# Substitutions in an antibody Fv against a clostridial gp53-like domain

The target was a gp53-like domain-containing protein from Clostridia.

Target sequence: MGYSKFPDGTYIQWGFFGGTAMTNSNKNATRQVTFRENFAGTAPVSVLITPANANYLNGYCVDNIVVTGCRVILMGALAANTTYDSGFRWLAIGRWK

Starting Fv, with heavy (HC) and light (LC) chains each numbered sequentially: VH: QVQLQESGAEVMKPGASVKISCKATGYDFLESEMEWVKQRPGHGLEWIGEIFAQDGLKYYNEKFKGKATFTADTSSNTAYMQLSSLTSEDSAVYYCARSYEGDVYWGQGTTLTVSS VL: DIELTQSPATLSVTPGDSVSLSCRASQSIYDNLHWYQQKSHESPRLLIKYASTLASGIPSRFSGSGSGTDFTLSINSVETEDFGMYFCQQRLILPRTFGGGTKLEIK

In silico complex, binder last:
């Protein structure tokens, strides 16, 4: 996990999840990202996802973005109720002041 | 540098329990999974399961459900595997392994001998 | 569970020979195959990740190829330090599974 704080108040945090997920009945899986440190609530947080392996994935979506973290939705081609490697890099940008 | 230091060799009696430790240094313990692998002569490598220390999510290979229990101590960056109701079939070398962005790092192995 | 079949079980070669080791998956795993080397009394060492990516610190005489169900580890000009066991592992679906191994031994 890493970060950069800029003098103008810009704050970038990033990490890697090497973990697993299980597909639900809609063939989606979710992962909860907890940021290294809370962002300030003075501006929205934006999150970018880079999958470590995309051969079986149709895409990613991010929602429930708050100063403490976000939910990553993994949308794949694997059957429902399949547990798989769901690794991804994440990058979050917001404010520290 | 990533390092995984496992606890020392164990000699146990049948029916006992043992707890093997794997102390991690050189990376963020919360960002990756700790995996456990069993190796017996003639049986190759068997993947036991894994724990993701950040959320405590565990996955056990069905063959080891009820045999193995994973825990992690995030204050000491140490993963644990407890093996219960030991039999001679549990005599093996046990590895912890950590994966990070496709790289896999192995501990030195813990030899368990269960003598009847 | 995804089964991995390694062949041959044993390869006897002279240093300087070039060899290929096979790993076949029971279903497509795309490129989610790792190769490991294990020498006697040592932990496994990662050689190749994701079918074809050479792990850090591994000599360039090692290479991996394949996707889907058929995978190959190649060693160009085997050196005396290369003798030992070689395992493939799939990492797409849990439980993660290993092949039975190929022993590379001196002729």
């Amino acid at each position: 996990m890493g970060y950069s704080k800029f003098p103008d108040g810009t704050y970038i945090q990033w990490g890697f999840f090497g973990g697993t997920a299980m597909t639900n009945s809609n063939k989606n899986a979710t992962r909860q990202v907890t940021f290294r440190e809370n962002f300030a609530g003075t501006a929205p947080v934006s999150v970018l996802i880079t999958p470590a392996n995309a051969n079986y994935l149709n895409g990613y979506c991010v929602d429930n973005i708050v100063v403490t973290g976000c939910r990553v939705i993994l949308m794949g081609a694997l059957a429902a109720n399949t547990t798989y490697d769901s690794g991804f890099r994440w990058l979050a940008i917001g404010r520290w002041k | 540098q990533v390092q995984l230091q496992e606890s020392g060799a164990e000699v146990m009696k049948p029916g006992a329990s043992v707890k093997i430790s794997c102390k991690a240094t050189g990376y963020d313990f919360l960002e990756s999974e700790m995996e456990w692998v069993k190796q017996r002569p003639g049986h190759g490598l068997e993947w036991i399961g894994e724990i993701f220390a950040q959320d405590g999510l565990k996955y056990y290979n069905e063959k080891f459900k009820g045999k193995a229990t994973f825990t992690a101590d995030t204050s000491s960056n140490t993963a644990y595997m407890q093996l219960s109701s030991l039999t001679s079939e549990d005599s093996a070398v046990y590895y912890c392994a950590r994966s990070y962005e496709g790289d896999v790092y192995w501990g030195q192995g813990t030899t368990l001998t269960v003598s009847s | 569970d995804i089964e991995l079949t390694q062949s041959p079980a044993t390869l006897s070669v002279t240093p300087g020979d070039s060899v290929s080791l096979s790993c076949r998956a029971s279903q497509s795993i795309y490129d989610n195959l790792h190769w490991y080397q294990q020498k006697s009394h040592e932990s496994p060492r990662l050689l190749i990740k994701y079918a074809s990516t050479l792990a850090s610190g591994i000599p360039s005489r090692f290479s991996g190829s394949g996707s889907g169900t058929d995978f190959t580890l190649s060693i160009n000009s085997v050196e005396t330090e290369d003798f030992g066991m070689y395992f493939c592992q799939q990492r797409l679906i849990l439980p993660r599974t290993f092949g039975g191994g190929t022993k590379l031994e001196i002729k």

All structures and binding effects were computed predictions rather than measurements.

## 1. HC Q54D

HC Gln54, in CDR-H2, lay against target Phe17. Replacing it with aspartate was predicted to diminish binding, and the starting design remained the incumbent. No reliable binding mode emerged; a short, charged side chain may be a poor neighbour for an aromatic ring.

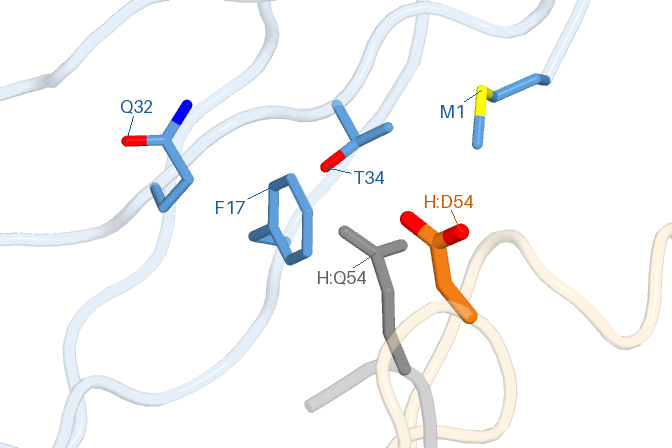
HC Q54D, with the old side chain in gray, the new one in orange, and target Met1, Phe17, Gln32 and Thr34 in blue. Only one of the repeated predictions is pictured each time, with dashes for its possible hydrogen bonds; only those that persist from model to model count as bonds in the text.

## 2. LC R91E

This substitution reversed the charge of LC Arg91, a CDR-L3 residue that grazed target Asp85. It was predicted to diminish binding and was dropped. The modelled complex was uncertain, possibly because glutamate repelled Asp85.

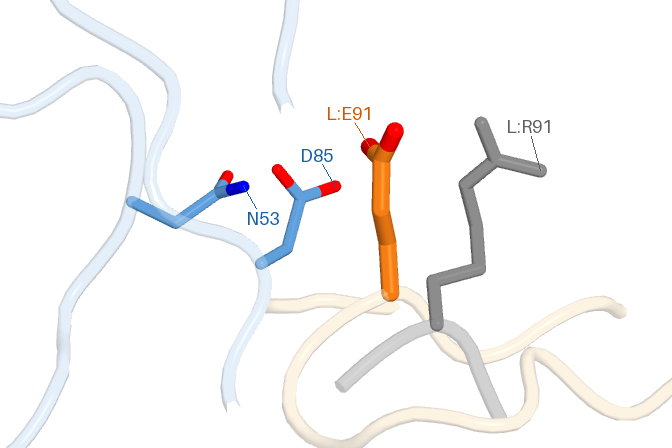
LC R91E beside target Asn53 and Asp85.

## 3. HC L57Y and HC S99R

HC Leu57 in CDR-H2 only brushed target Thr20, and HC Ser99 in CDR-H3 had no consistent partner. Together, L57Y and S99R were predicted to boost binding greatly, making this variant the incumbent.

The Fv shifted, and HC Tyr57 rested on Thr20. HC Arg99 formed a salt bridge with target Asp85 and hydrogen bonds to Thr20 and the backbones of Gly18 and Asp85. HC Glu33 gained a hydrogen bond to Thr20 and no longer sat near the like-charged Asp85. Better charge pairing probably helped, although neither substitution was tested alone.

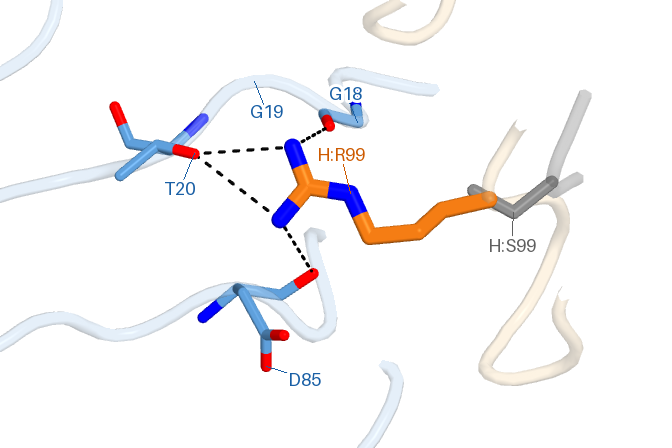
HC S99R among target Gly18, Gly19, Thr20 and Asp85.

## 4. HC F52Y

F52Y added a hydroxyl to HC Phe52, the CDR-H2 ring covering target Phe17 and Gly19. Predicted binding diminished sharply, and the variant was discarded. Tyrosine kept both contacts, but LC Tyr50 lost its hold on target Asn53 and Ser86. The local contacts did not explain so large an effect.

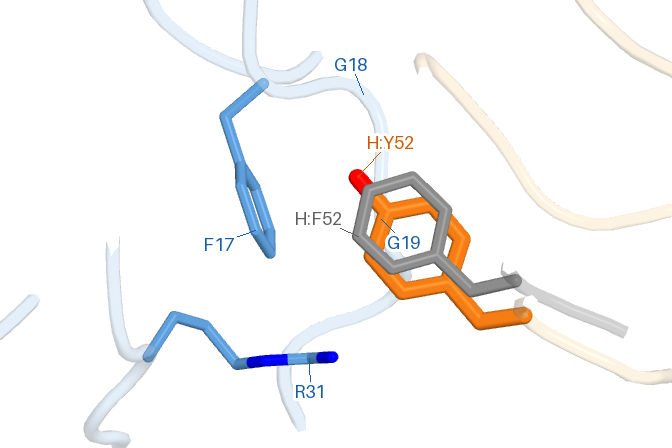
HC F52Y with target Phe17, Gly18, Gly19 and Arg31.

## 5. LC L92Y

LC Leu92 in CDR-L3 nestled against target Leu78 and Thr82 while its backbone hydrogen-bonded to Thr83. Tyrosine here was predicted to diminish binding greatly, so leucine stayed. The new residue instead met target Tyr84 and bonded to the Asp85 backbone, while HC Glu33 and Arg99 lost hydrogen bonds to target Thr20. The larger ring may not have fitted the leucine's site.

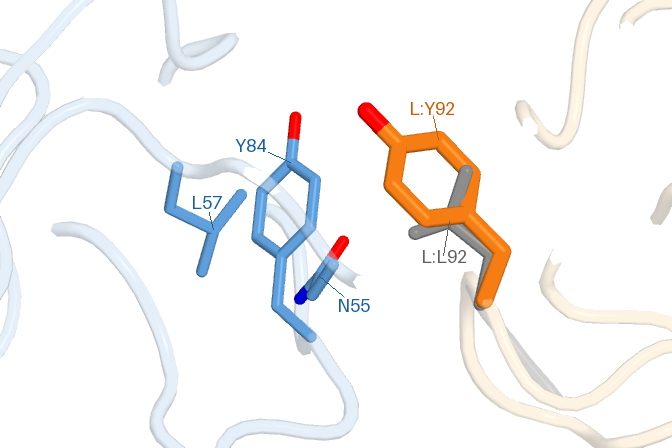
LC L92Y near target Asn55, Leu57 and Tyr84, with the old binder laid onto the new pose.

## 6. HC E33D and LC R96L

HC Glu33 in CDR-H1 touched target Gly19 and hydrogen-bonded to Thr20. LC Arg96 in CDR-L3 also bonded to Thr20 and formed a salt bridge with target Asp85. The two substitutions were predicted to diminish binding severely and were not kept. The Fv could not be placed with confidence. Aspartate's shorter reach, the loss of arginine's charge, or both could have been responsible.

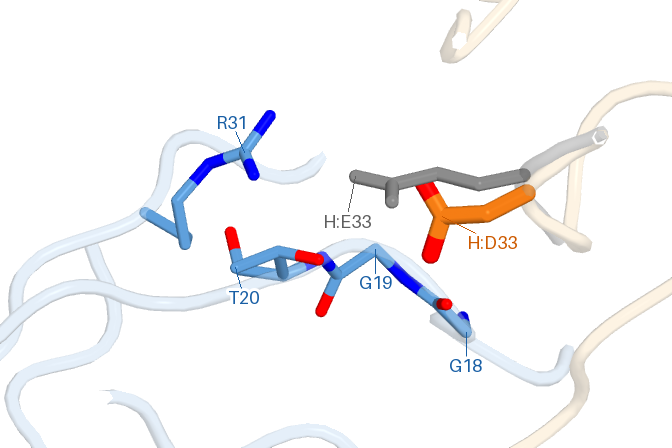
HC E33D laid onto the earlier pose, with target Gly18, Gly19, Thr20 and Arg31.

## 7. LC Y50R and LC L92S

LC Tyr50 in CDR-L2 touched target Asn53 and hydrogen-bonded to Asp85 and the Ser86 backbone; LC Leu92 engaged target Leu78, Thr82 and Thr83. With Y50R and L92S, predicted binding was much diminished, and the incumbent stood. The pose moved, and neither new residue held a stable contact. Losing two hydrophobic surfaces plausibly loosened the LC side of the interface.

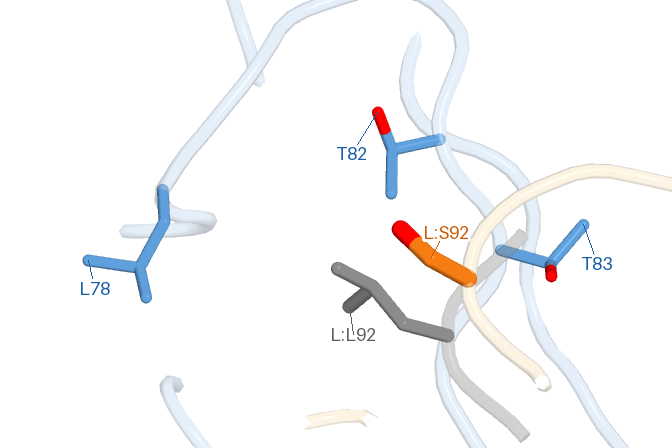
LC L92S with target Leu78, Thr82 and Thr83.

## 8. HC R99K and LC L92E

Lysine replaced HC Arg99, which linked target Gly18, Thr20 and Asp85, and glutamate replaced LC Leu92 beside target Leu78 and Thr82. The pair was predicted to diminish binding greatly and was set aside. No dependable structure resulted. Lysine keeps the charge but cannot reproduce arginine's spread of hydrogen bonds, and glutamate is costly to bury against leucine; either may have mattered.

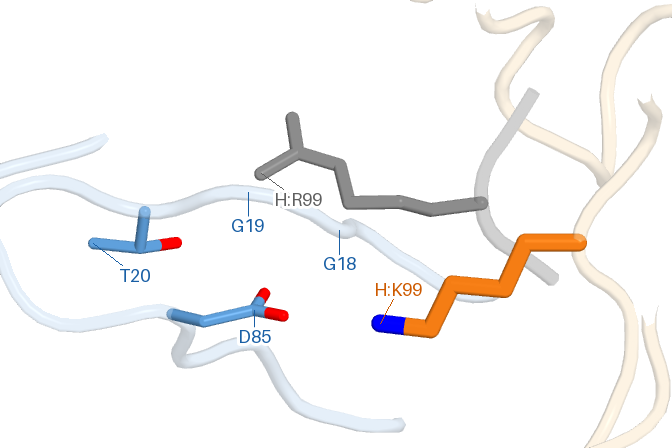
HC R99K with target Gly18, Gly19, Thr20 and Asp85.

## 9. HC R99Y

Here HC Arg99, the partner of target Gly18, Thr20 and Asp85, was changed alone to tyrosine. Modelled binding diminished steeply, and arginine was retained. The variant's placement was unreliable, probably because a neutral, rigid ring could neither offset the Asp85 charge nor donate several hydrogen bonds.

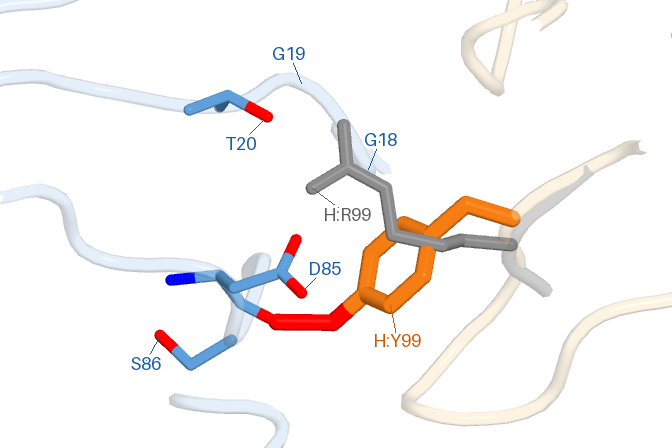
HC R99Y among target Gly18, Gly19, Thr20, Asp85 and Ser86.

## 10. LC L92N

L92N put a polar residue of similar size where LC Leu92 met target Leu78 and Thr82. It was predicted to diminish binding substantially and was rejected. The backbone hydrogen bonds to target Thr83 survived, but the packing vanished, and LC Tyr30 and Asp31 changed partners. This suggested that leucine's nonpolar surface mattered beyond the backbone pairing.

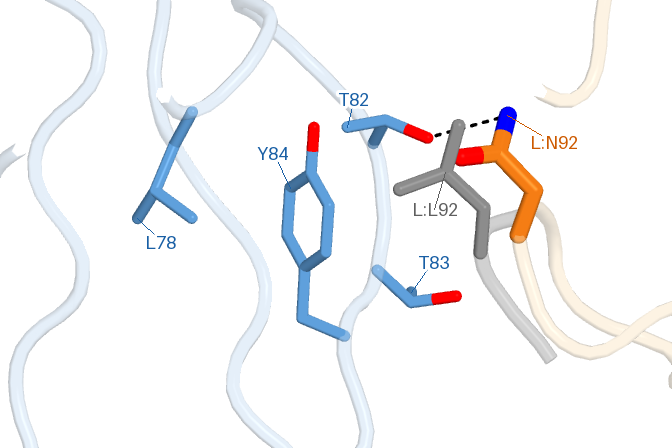
LC L92N beside target Leu78, Thr82, Thr83 and Tyr84.

## 11. HC R99Q and LC D31W

HC Arg99 bonded to target Gly18, Thr20 and Asp85, while LC Asp31 in CDR-L1 contacted target Asn55 and Tyr56. Combining R99Q with D31W was predicted to diminish binding heavily, leaving the incumbent in place. No convincing pose was found. Removing the positive charge was a likely contributor, but its effect could not be separated from that of tryptophan's bulk.

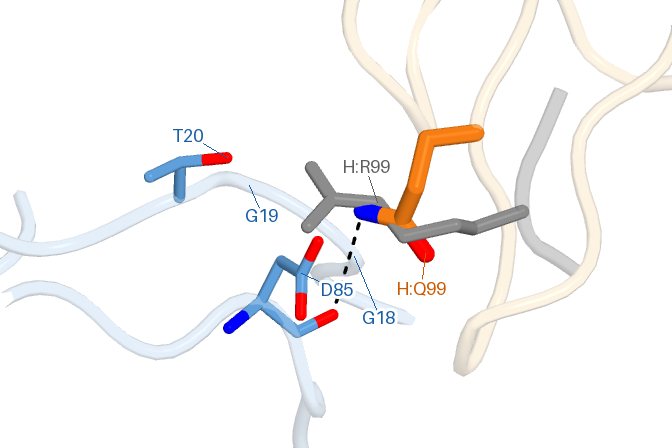
HC R99Q with target Gly18, Gly19, Thr20 and Asp85.

## 12. HC Y57F and LC L94D

HC Tyr57 rested on target Thr20, and LC Leu94 in CDR-L3 lay against target Met22 and Thr83. Predicted binding was greatly diminished by Y57F with L94D, and neither was carried forward. The complex was too uncertain to assign contacts. A carboxylate beside Met22 seemed unfavorable, though the missing tyrosine hydroxyl may also have counted.

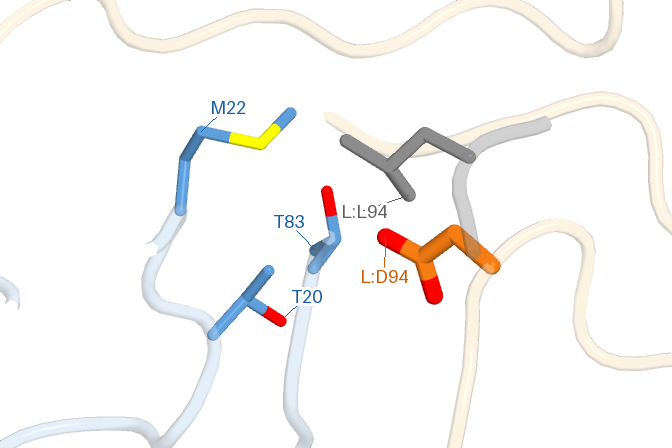
LC L94D near target Thr20, Met22 and Thr83.

## 13. HC E33H

HC Glu33 touched target Gly19 and hydrogen-bonded to both the side chain and backbone of Thr20. Histidine was predicted to diminish binding severely, so glutamate remained. The variant had no well-defined pose. An imidazole ring presumably could not match the reach and hydrogen-bond acceptors of glutamate.

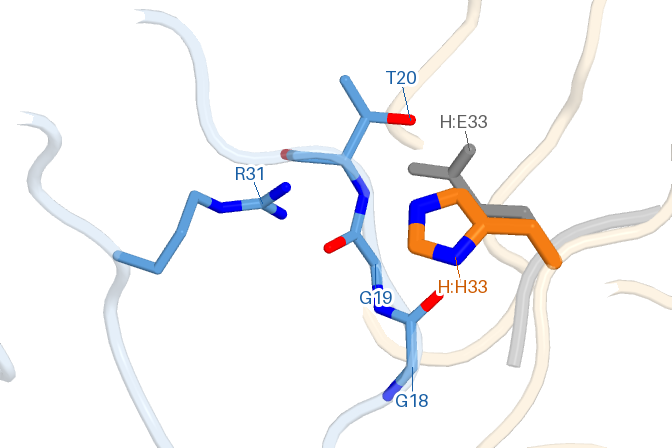
HC E33H laid onto the earlier pose, beside target Gly18, Gly19, Thr20 and Arg31.

## 14. HC E31K and LC Y30F

HC Glu31 in CDR-H1 hydrogen-bonded to the target backbone at Met1, Phe16 and Gly18; LC Tyr30 in CDR-L1 leaned on target Tyr56 and Leu78. The double substitution was predicted to diminish binding sharply and was dropped. No trustworthy arrangement emerged. Lysine's side chain cannot accept hydrogen bonds, which made E31K the likelier cause, but Y30F could not be excluded.

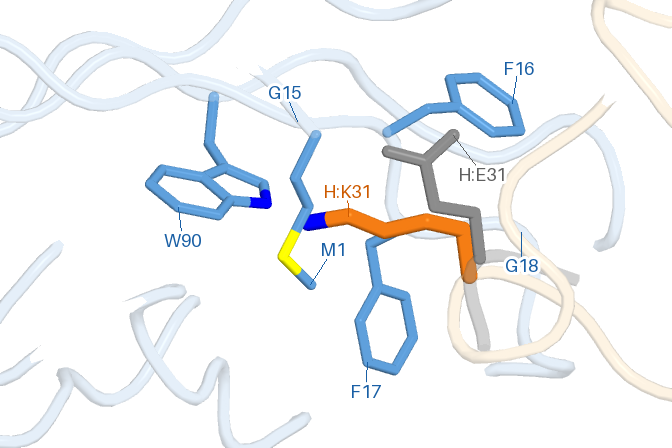
HC E31K laid onto the earlier pose, with target Met1, Gly15, Phe16, Phe17, Gly18 and Trp90.

## 15. HC Q54Y and LC Y30N

In the incumbent, HC Gln54 only skimmed target Phe17 and Gln32 to Thr34, whereas LC Tyr30 covered target Tyr56 and Leu78. With Q54Y and Y30N, computed binding diminished greatly, and the incumbent held.

HC Tyr54 reached target Met1 and bonded to the Thr34 backbone, but LC Asn30 scarcely met Tyr56. HC Glu33 moved toward target Gly18, losing contacts with Gly19 and Thr20. These losses apparently outweighed the gains.

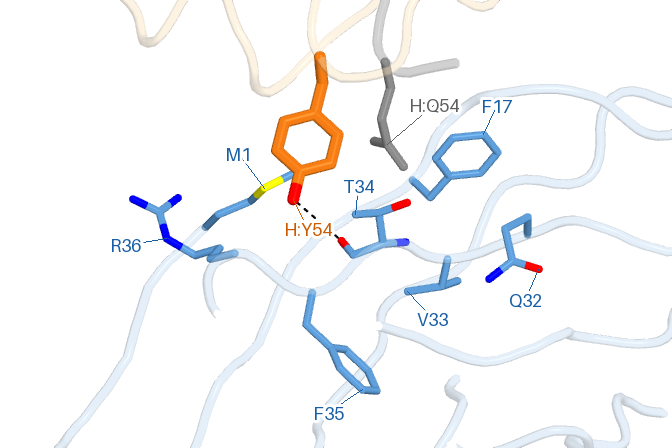
HC Q54Y with target Met1, Phe17 and Gln32 to Arg36.

## 16. LC D31S

LC Asp31 hydrogen-bonded to target Asn55 and lay against Asn55 and Tyr56. Serine was predicted to boost binding greatly, and this variant became the incumbent.

LC Ser31 gave up Asn55 and hydrogen-bonded to Tyr56. Elsewhere, HC Phe52, Gln54 and Glu101 gained contacts with target Gly18, Phe17 and Ala52, respectively. A small, neutral side chain may have avoided the cost of burying a charge and let the Fv settle more closely.

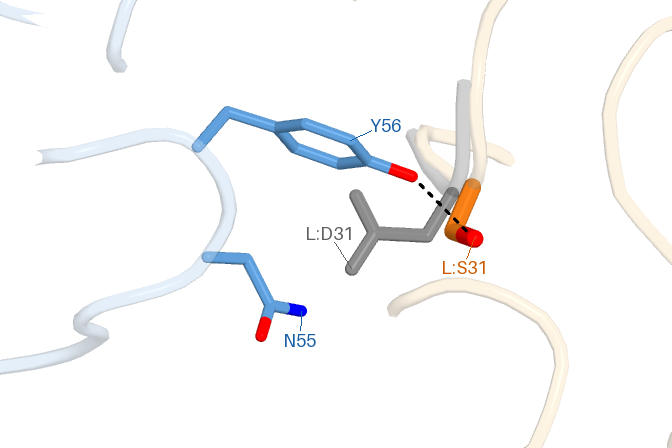
LC D31S beside target Asn55 and Tyr56.

## The best design and the target's preferences

The best design carried HC L57Y, HC S99R and LC D31S. Its interface was modelled with confidence, and its predicted binding was far stronger than that of the starting Fv.

Final sequence: VH: QVQLQESGAEVMKPGASVKISCKATGYDFLESEMEWVKQRPGHGLEWIGEIFAQDGYKYYNEKFKGKATFTADTSSNTAYMQLSSLTSEDSAVYYCARRYEGDVYWGQGTTLTVSS VL: DIELTQSPATLSVTPGDSVSLSCRASQSIYSNLHWYQQKSHESPRLLIKYASTLASGIPSRFSGSGSGTDFTLSINSVETEDFGMYFCQQRLILPRTFGGGTKLEIK

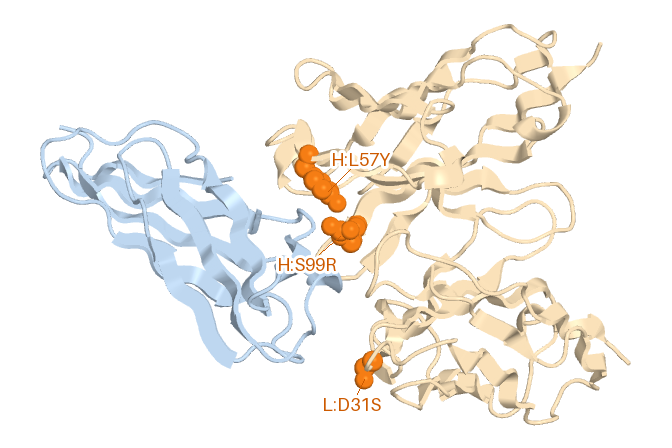
The final complex, with the target in pale blue, the binder in pale orange, and HC L57Y, HC S99R and LC D31S as orange spheres.

The predictions favored a polar network around target Thr20 and Asp85. HC Arg99, introduced alongside HC Tyr57, hydrogen-bonded to Thr20 and the Gly18 and Asp85 backbones, while LC Arg91 and Arg96 supplied the final salt bridges to Asp85. Glutamates at HC 31 and 33 provided acceptors for the target backbone and Thr20. HC Asp55 and Glu101 paired with target Arg31 and Arg89, though neither was varied.

Around this network, the models favored closely fitting hydrophobic side chains: HC Phe52 on target Phe17, LC Tyr30 and Leu92 on target Leu78, and LC Leu94 on target Met22. At LC 31, they preferred a small, neutral hydroxyl. The evidence for HC 31 and 57 and LC 30, 50, 94 and 96 was less direct, since these changed only in pairs.

The predictions argued against removing positive charge near target Asp85, replacing HC Glu33, placing aspartate at HC 54, adding a hydroxyl to HC Phe52, or making LC Leu92 polar or bulkier.